# Fitting a helical minibinder to a DUF1579 protein

A surface that mixes greasy and charged side chains asks a binder to cover hydrocarbon without stranding polar groups away from water. The site on this DUF1579 domain-containing protein from an Acidobacteriota bacterium posed that problem, with aliphatic and aromatic residues lying beside acidic ones across its strands and loops. All structures and binding effects described here were computed, and none was measured.

Target sequence: MTRLILALTMALFALPATTSTEEEAQLKGSGVLNRYLGTWQARTVMSPTKLVPREYDETATQEVKWVLSNHYLEVTSIGESQDSRDMINYADGSYHRFNFTSEGDSSYWIGDWQDDRQTMVWKMDLGIISGLLTEHFLSTDEIDVTLVLRDAAGNIIIQAQTTQSRTETQ

Starting binder, 76 residues: MDLKELAESKMKEVQKMIDDGEDPEDIFEFMQKQYKKLKEEAEDDDDDEDVLELLQEFKQVVSIFRRIVRFRRRNR

Structure prediction before any mutation:
């Protein structure tokens, strides 16, 4: 009787703790996305590459908010050359980013948050093209972003640097 | 040649075009034509999950070259 009661009690406490730990990880992971919230001004400088031999310098405004019952973070970007919308969530232990543009383009990136470096690292792999998009949160109001797309031989196809600054218009 | 092998072959051809330094607009037009043909064959033939995945990847590569061509055109 005593040993059976003890074993049953231990199982009951173990089950809630396991579920609570998984829920804590989901909340912590999803909570990282709050860093993006608000309105931003972005300035992007594209460096010359073999395929794009000229430098480009463009600006955009971005609005970031939770949508769909806080299941997704929506990034709306209005730029000089195109508009875009990204949908971002945290699920199954990683971050997922879906990008859609006003030109009908789309892309999908998988993200990994590196807390010790305050950096989100997005990766895309399409076989002959791979992408690395790194967002370094310098402060609550400033993000440095680098983008590199490479072909299968490792040549840089697209290389860009973006500075994102939070606007004061609350 | 099955659709998977054909799609992989077209991707290798695109890489060769990049290596050879072909004009990005010509690469984009080639890819767009090949994607259209592959999509039509996939709709008329077997629904292989591996083929559908390769088509989606091909479509994203087309999108990247579309962006490259747009950047080049805007600064003419």
């Amino acid at each position: 009787m005593t040993r059976l009661i003890l074993a049953l009690t231990m199982a009951l406490f173990a089950l809630p703790a396991t579920t609570s730990t998984e829920e804590e990880a989901q909340l912590k992971g999803s909570g990282v996305l709050n860093r993006y919230l608000g309105t931003w001004q972005a300035r992007t400088v594209m460096s010359p590459t073999k395929l794009v031999p000229r430098e480009y310098d463009e600006t955009a405004t971005q609005e970031v908010k939770w949508v769909l019952s806080n299941h997704y973070l929506e990034v709306t970007s209005i730029g000089e050359s195109q508009d875009s919308r990204d949908m971002i969530n945290y699920a199954d232990g990683s971050y997922h980013r879906f990008n859609f543009t006003s030109e009908g383009d789309s892309s999908y990136w998988i993200g990994d948050w590196q807390d010790d470096r305050q950096t989100m690292v997005w990766k895309m792999d399409l076989g002959i093209i791979s992408g690395l998009l790194t967002e370094h949160f310098l402060s609550t109001d400033e993000i440095d972003v680098t983008l590199v797309l490479r072909d299968a031989a490792g040549n840089i196809i697209i290389q860009a640097q973006t500075t994102q600054s939070r606007t004061e218009t609350q | 040649m099955d659709l998977k092998e054909l799609a992989e072959s077209k991707m290798k051809e695109v890489q060769k075009m990049i290596d050879d330094g072909e004009d990005p607009e010509d690469i984009f037009e080639f890819m767009q034509k090949q994607y259209k043909k592959l999509k039509e064959e996939a709709e008329d033939d077997d629904d292989d999950e591996d083929v559908l995945e390769l088509l989606q990847e091909f479509k994203q590569v087309v999108s990247i070259f579309r962006r490259i061509v747009r950047f080049r055109r805007r600064n003419r």

The binder initially engaged mainly through helix 3, with helix 1 touching the target around Ile128 and Asp151. Each variant was built on the incumbent, the best design so far, and compared with it. Residues belong to the binder unless assigned to the target.

## Alanine in place of Glu57, valine in place of Arg74, glutamate in place of Asn75

Flag on these mutations: possible no-op for predicted affinity. Position 57 only grazed target Leu126 either way. Val74 gave up arginine's hydrogen bond to target Ser81 but took over the packing and backbone bond to target Arg54 that position 75 lost. The exchange may have evened out, and the starting design stayed.

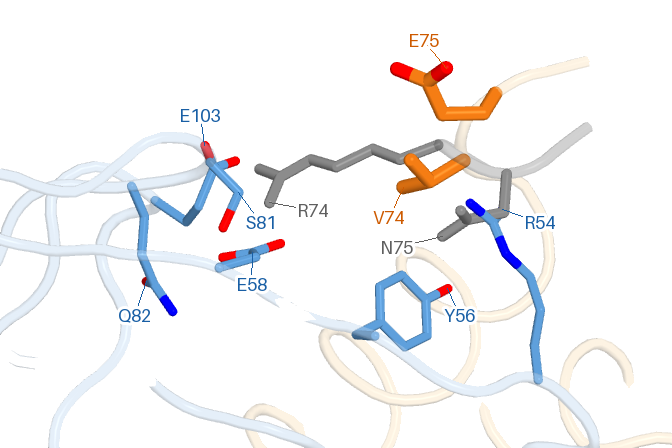
Valine in place of Arg74 and glutamate in place of Asn75 near target Arg54, Tyr56 and Ser81, with old side chains gray, new ones orange and target residues blue. Dashes in these pictures mark polar contacts in a single prediction; the description keeps to bonds found in a majority of the models.

## Leucine in place of Ile64, lysine in place of Arg66, glutamine in place of Arg67

Probably, this trio left the binder holding the target far less tightly, and no reliable complex was predicted. On the target, Ile64 had nestled against Met124, Ile129 and Leu149, while both arginines paired with Asp105. Reshaped packing or reduced positive charge could have been responsible.

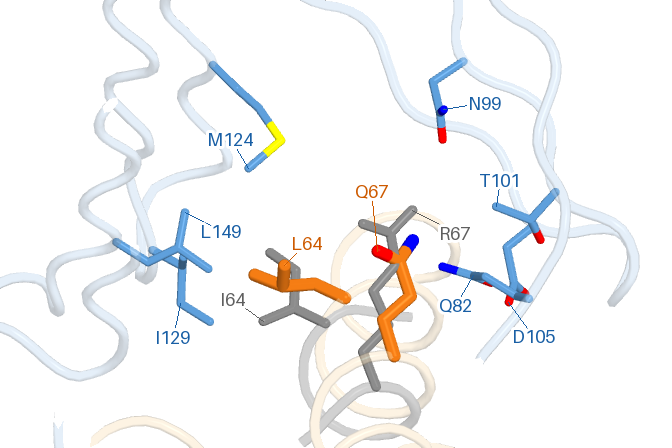
Leucine in place of Ile64 and glutamine in place of Arg67 near target Asp105, Met124, Ile129 and Leu149.

## Phenylalanine in place of Glu57, leucine in place of Phe65, glutamate in place of Arg67

This set was likely a large setback, with the modelled placement left uncertain. Phe65 had covered target Leu51 and Ile129. Glu67 put a negative charge where arginine had paired with target Asp105, so repulsion was one plausible cause.

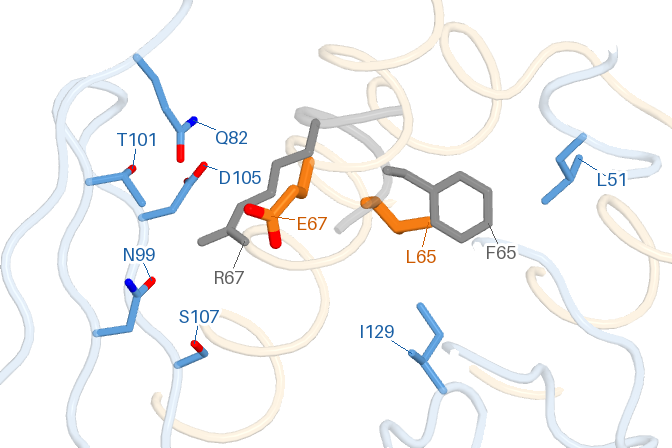
Glutamate in place of Arg67 and leucine in place of Phe65 near target Leu51, Asp105 and Ile129.

## Asparagine in place of Gln56

Flag on this mutation: predicted affinity possibly unchanged. Neither amide kept a steady contact with the target, which presumably made the shorter side chain immaterial. The incumbent stood.

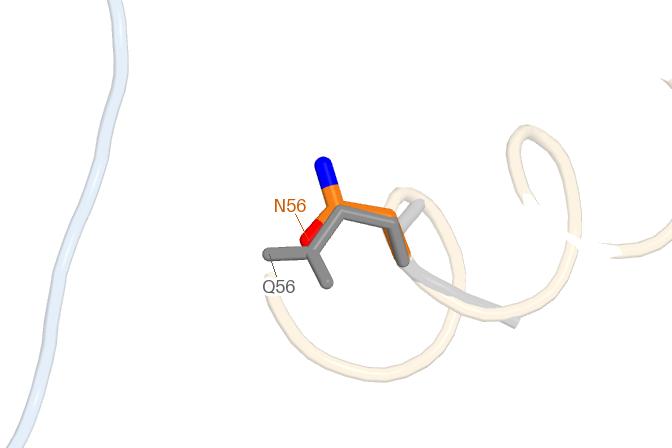
Asparagine in place of Gln56, with no target residue close enough to draw.

## Leucine in place of Gln60, lysine in place of Arg70, histidine in place of Phe71

Probably, these mutations left binding much weaker, as modelling found no dependable arrangement. Leucine's side chain could not reproduce Gln60's hydrogen bond to the backbone of target Tyr108. Histidine was more polar than the ring that had rested on target Met46 and Tyr56, while lysine kept the charge that had paired with target Glu103 and Asp105. No single cause was isolated.

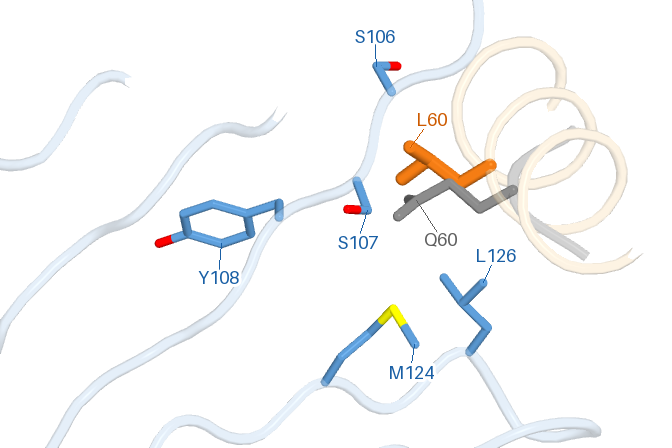
Leucine in place of Gln60 near target Ser107, Tyr108 and Leu126.

## Methionine in place of Gln15

Methionine here was likely a setback for predicted binding. Gln15, in helix 1, had hydrogen-bonded to target Asp151 and the backbone of target Ala152, whereas Met15 found no lasting partner. Gln60 and Arg74 also lost hydrogen bonds, and the cost apparently exceeded new contacts such as Ser63's bond to target Asp105.

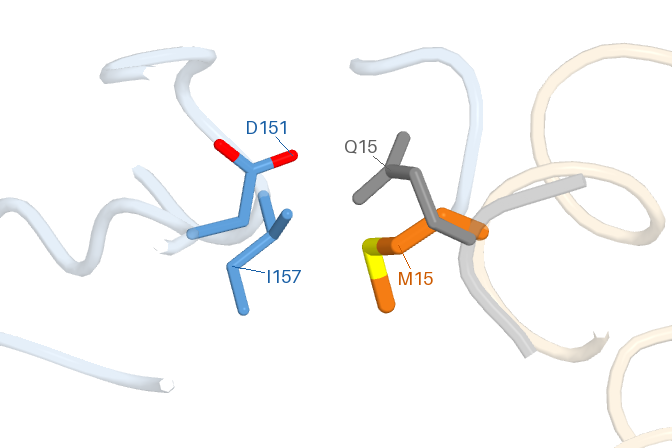
Methionine in place of Gln15 near target Asp151 and Ile157, with the old binder laid onto the new pose.

## Valine in place of Glu57, isoleucine in place of Phe65, histidine in place of Ile68

Flag on this combination: possible large loss of predicted affinity, with no trustworthy pose. Ile68 had sat against target Leu51, Val52 and Ile158, an unpromising setting for a polar ring. Shrinking Phe65 may have further loosened the hold on target Leu51.

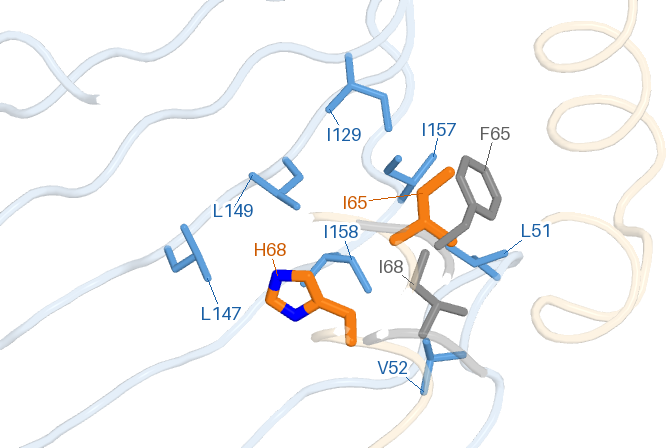
Histidine in place of Ile68 and isoleucine in place of Phe65 near target Leu51, Val52, Ile129 and Ile158.

## Lysine in place of Arg66, proline in place of Ile68, valine in place of Arg70

Probably, this variant bound far less tightly, and its docking could not be predicted with confidence. Proline lacks a backbone NH and may have distorted helix 3 at a hydrophobic contact. Valine also removed the charge that position 70 had offered target Glu103 and Asp105.

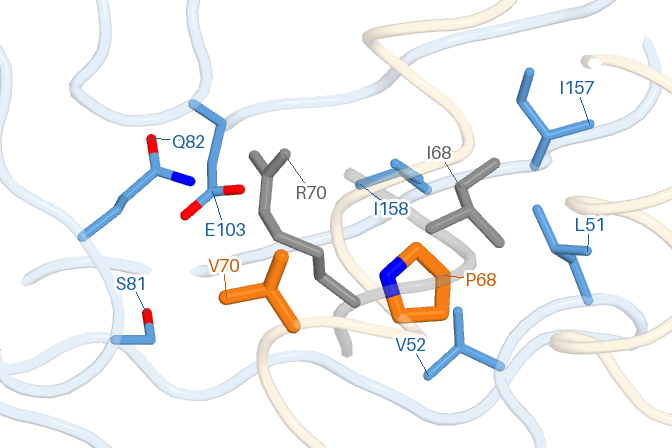
Proline in place of Ile68 and valine in place of Arg70 near target Leu51, Glu103 and Ile158.

## Phenylalanine in place of Met11, serine in place of Ile68, leucine in place of Arg72

These mutations were likely a severe setback, again yielding no convincing modelled complex. Serine offered little to Ile68's greasy partners, leucine could not replace Arg72's hydrogen bond to the backbone of target Leu51, and phenylalanine added bulk where Met11 had met target Ile128. Any of these could have contributed.

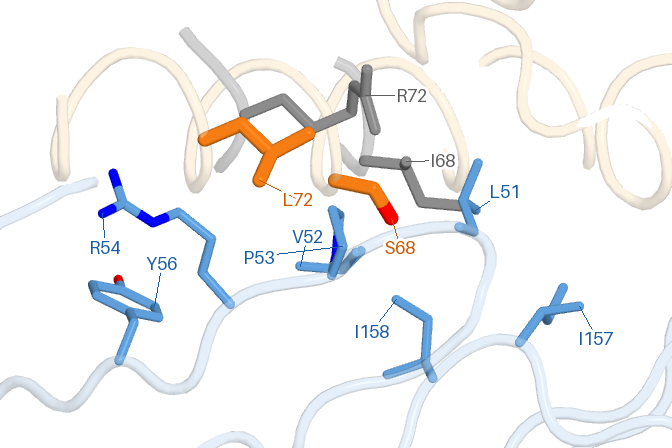
Serine in place of Ile68 and leucine in place of Arg72 near target Leu51, Val52 and Ile158.

## Methionine in place of Ile18

Flag on this mutation: possible gain in predicted affinity. Ile18 had skimmed target Lys50 and Asp151, and Met18 only brushed target Ile128, Ile129 and Asp151, so direct contact explained little. Elsewhere, Gln15 traded its bond to target Ala152 for packing on target Ile128, Ser63 bonded to the backbone of target Ser106, and Asp19 no longer sat near the like-charged target Asp151. The flexible side chain may have let the binder resettle. This variant became the incumbent.

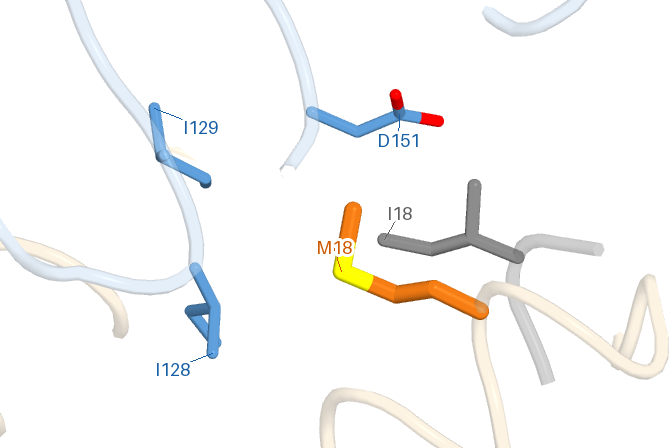
Methionine in place of Ile18 near target Ile128, Ile129 and Asp151.

## Aspartate in place of Met11

Probably, aspartate left the binder less tightly bound in the model. It still lay against target Ile128, and Gln15 recovered hydrogen bonds to target Asp151 and Ala152. The likely cost was pressing a carboxylate, which prefers water, onto hydrocarbon.

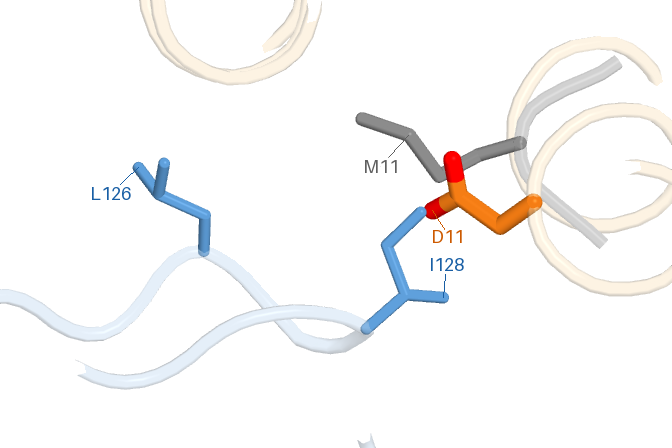
Aspartate in place of Met11 beside target Leu126 and Ile128.

## Methionine in place of Arg67, lysine in place of Arg72, methionine in place of Arg74

This trio was likely a step backward for predicted binding. Arg67 by now only grazed target Gln82, and Met67 touched target Leu149 and Ile158 just as lightly. Lys72 lost the bond to the backbone of target Leu51, and Met74 swapped a hydrogen bond to target Ser81 for packing on target Tyr56. Arg70 also lost both salt bridges, so the polar losses plausibly dominated.

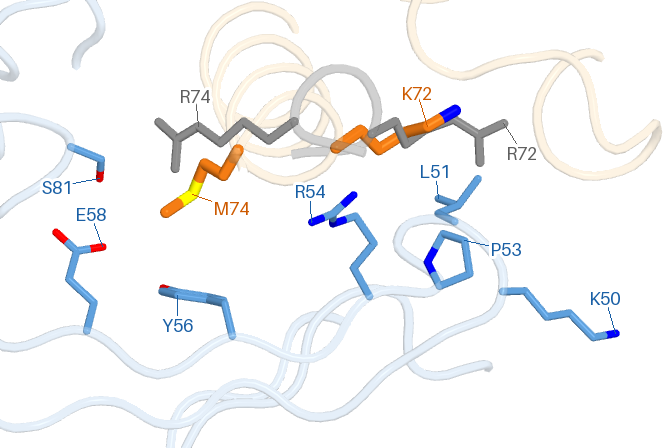
Methionine in place of Arg74 and lysine in place of Arg72 near target Leu51, Tyr56 and Ser81.

## Alanine in place of Ser63, methionine in place of Arg67, glutamine in place of Arg76

Flag on these mutations: possible predicted affinity gain. This time Met67 settled onto target Ile158, and Met18 reached target Ile157. Helix-favoring Ala63 stayed against target Asp105 without serine's bond to target Ser106, while position 76 remained peripheral. Added hydrophobic packing may have outweighed Arg70's lost salt bridge to target Asp105, although credit could not be divided. All three joined Met18 in the incumbent.

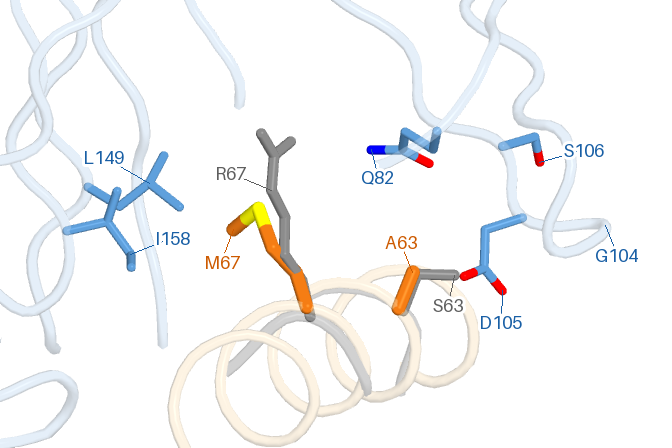
Methionine in place of Arg67 and alanine in place of Ser63 near target Asp105, Ser106 and Ile158.

## Serine in place of Met11, tyrosine in place of Val61, glutamine in place of Arg72

Probably, this set left predicted binding far weaker. Tyr61 kept valine's packing on target Leu126 and Ile128 and added hydrogen bonds to their backbones. However, Ser11 nearly lost touch with target Ile128, Gln72 held no steady contact, and Gln60 lost its bond to target Tyr108. The new bonds apparently could not compensate.

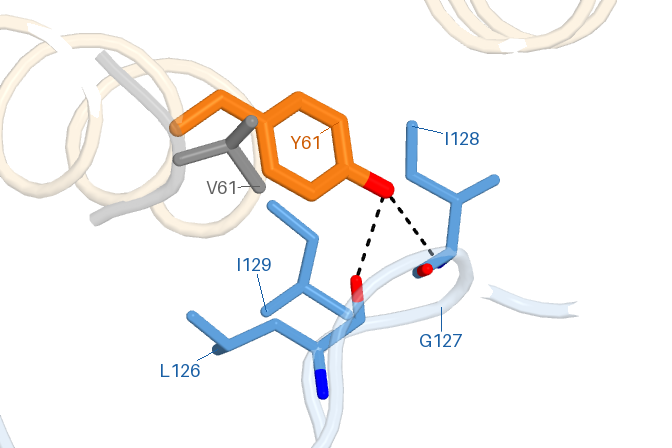
Tyrosine in place of Val61 beside target Leu126 and Ile128.

## Aspartate in place of Pro24, tyrosine in place of Arg72, asparagine in place of Arg74

This combination was likely a major setback, and modelling produced no reliable pose. Pro24, in helix 2, had only skimmed target Leu51. The arginines seemed the greater sacrifice: Arg72 had bonded to that leucine's backbone, and Arg74 had engaged target Tyr56, Glu58 and Ser81.

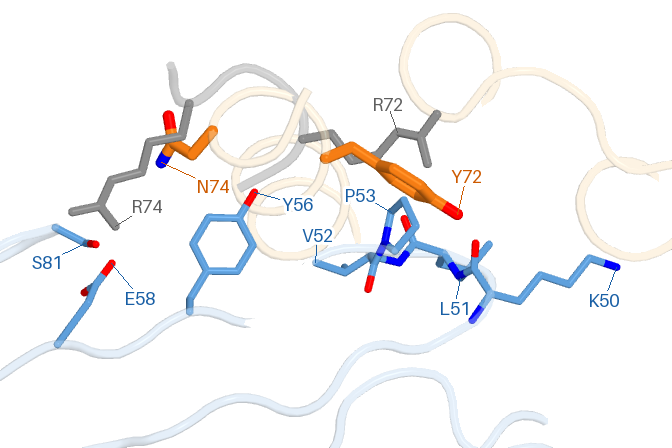
Tyrosine in place of Arg72 and asparagine in place of Arg74 near target Leu51, Tyr56, Glu58 and Ser81, with the variant laid onto the earlier design's pose.

## Histidine in place of Gln15, lysine in place of Arg70, isoleucine in place of Arg72

Flag on this variant: possible loss of predicted affinity. His15 kept contact with target Ile128 and added target Ala152, while Lys70 retained the salt bridge to target Glu103 and reached target Ser81. Ile72 leaned on target Tyr56 but forfeited the bond to target Leu51. Met18, Met67 and Ile68 each lost a hydrophobic partner, suggesting poorer seating overall.

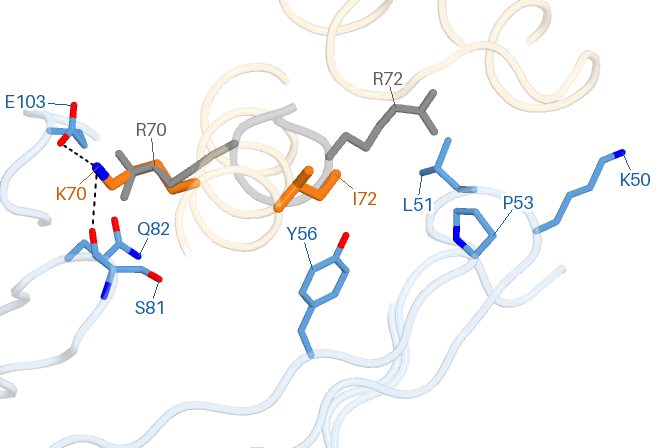
Lysine in place of Arg70 and isoleucine in place of Arg72 near target Leu51, Tyr56, Ser81 and Glu103.

## Lysine in place of Arg66

Probably, lysine left the binder holding on about as tightly in the model. It preserved the salt bridge to target Asp105 and exchanged packing on target Glu103 for a bond to its backbone. Either cation seemed adequate, hinting that earlier losses involving Lys66 arose from the accompanying mutations. Arg66 stayed.

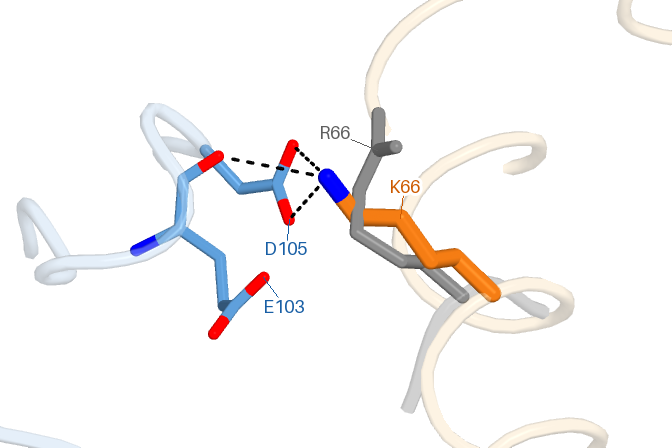
Lysine in place of Arg66 beside target Glu103 and Asp105.

## Lysine in place of Arg70, valine in place of Phe71, leucine in place of Asn75

This trio was likely an improvement in predicted binding. Lys70 again paired with target Glu103 and bonded to the backbone of target Ser81. Val71 kept the packing on target Met46 and Tyr56, though not the backbone bond to the latter. Where Asn75 had lacked a steady partner, Leu75 lay against target Arg54 and Tyr56, its backbone bonding to Arg54. This closer fit at the helix end may have offset lost contacts at Ile68 and Arg74. All three were retained.

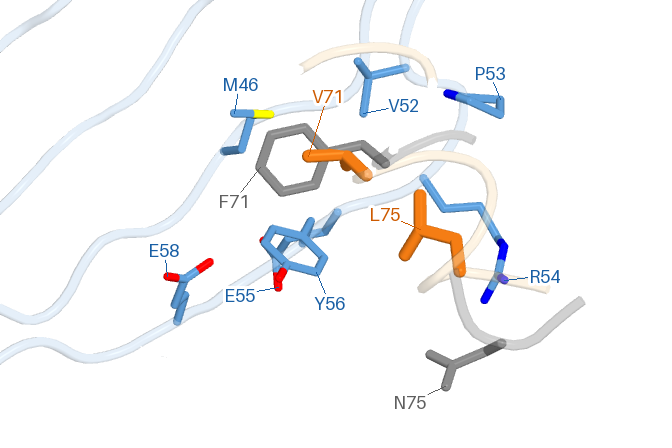
Valine in place of Phe71 and leucine in place of Asn75 near target Met46, Arg54 and Tyr56.

## The final design and what the target favored

The best design carried Met18, Ala63, Met67, Lys70, Val71, Leu75 and Gln76. It was predicted to bind far better than the start, with a confidently modelled interface.

Final sequence: MDLKELAESKMKEVQKMMDDGEDPEDIFEFMQKQYKKLKEEAEDDDDDEDVLELLQEFKQVVAIFRMIVKVRRRLQ

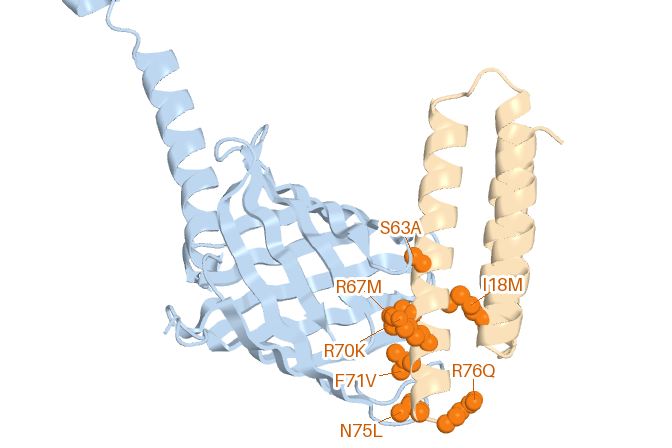
The final complex, with the target pale blue, the binder pale orange and side chains that differ from the start as orange spheres.

The predictions favored a nonpolar face along helix 3: Val61, Ile64, Phe65, Met67 and Ile68 against target Leu126, Ile128, Ile129, Leu149, Leu51 and Ile158, then Val71 and Leu75 around target Tyr56. Helix 1 extended this face, with Met11 and Val14 on target Ile128 and Met18 on target Ile157.

Alongside it, they favored cations at 66 and 70 for target Asp105 and Glu103, Gln60 for the backbone of target Tyr108, Arg74 near target Ser81, and Arg72 for the backbone of target Leu51.

They disfavored aspartate at 11 and methionine at 15, each tested alone. Every variant that replaced Ile64, Phe65, Ile68 or Arg72 also fared worse, but always with other mutations present, so the predictions supported keeping those residues without establishing what each contributed.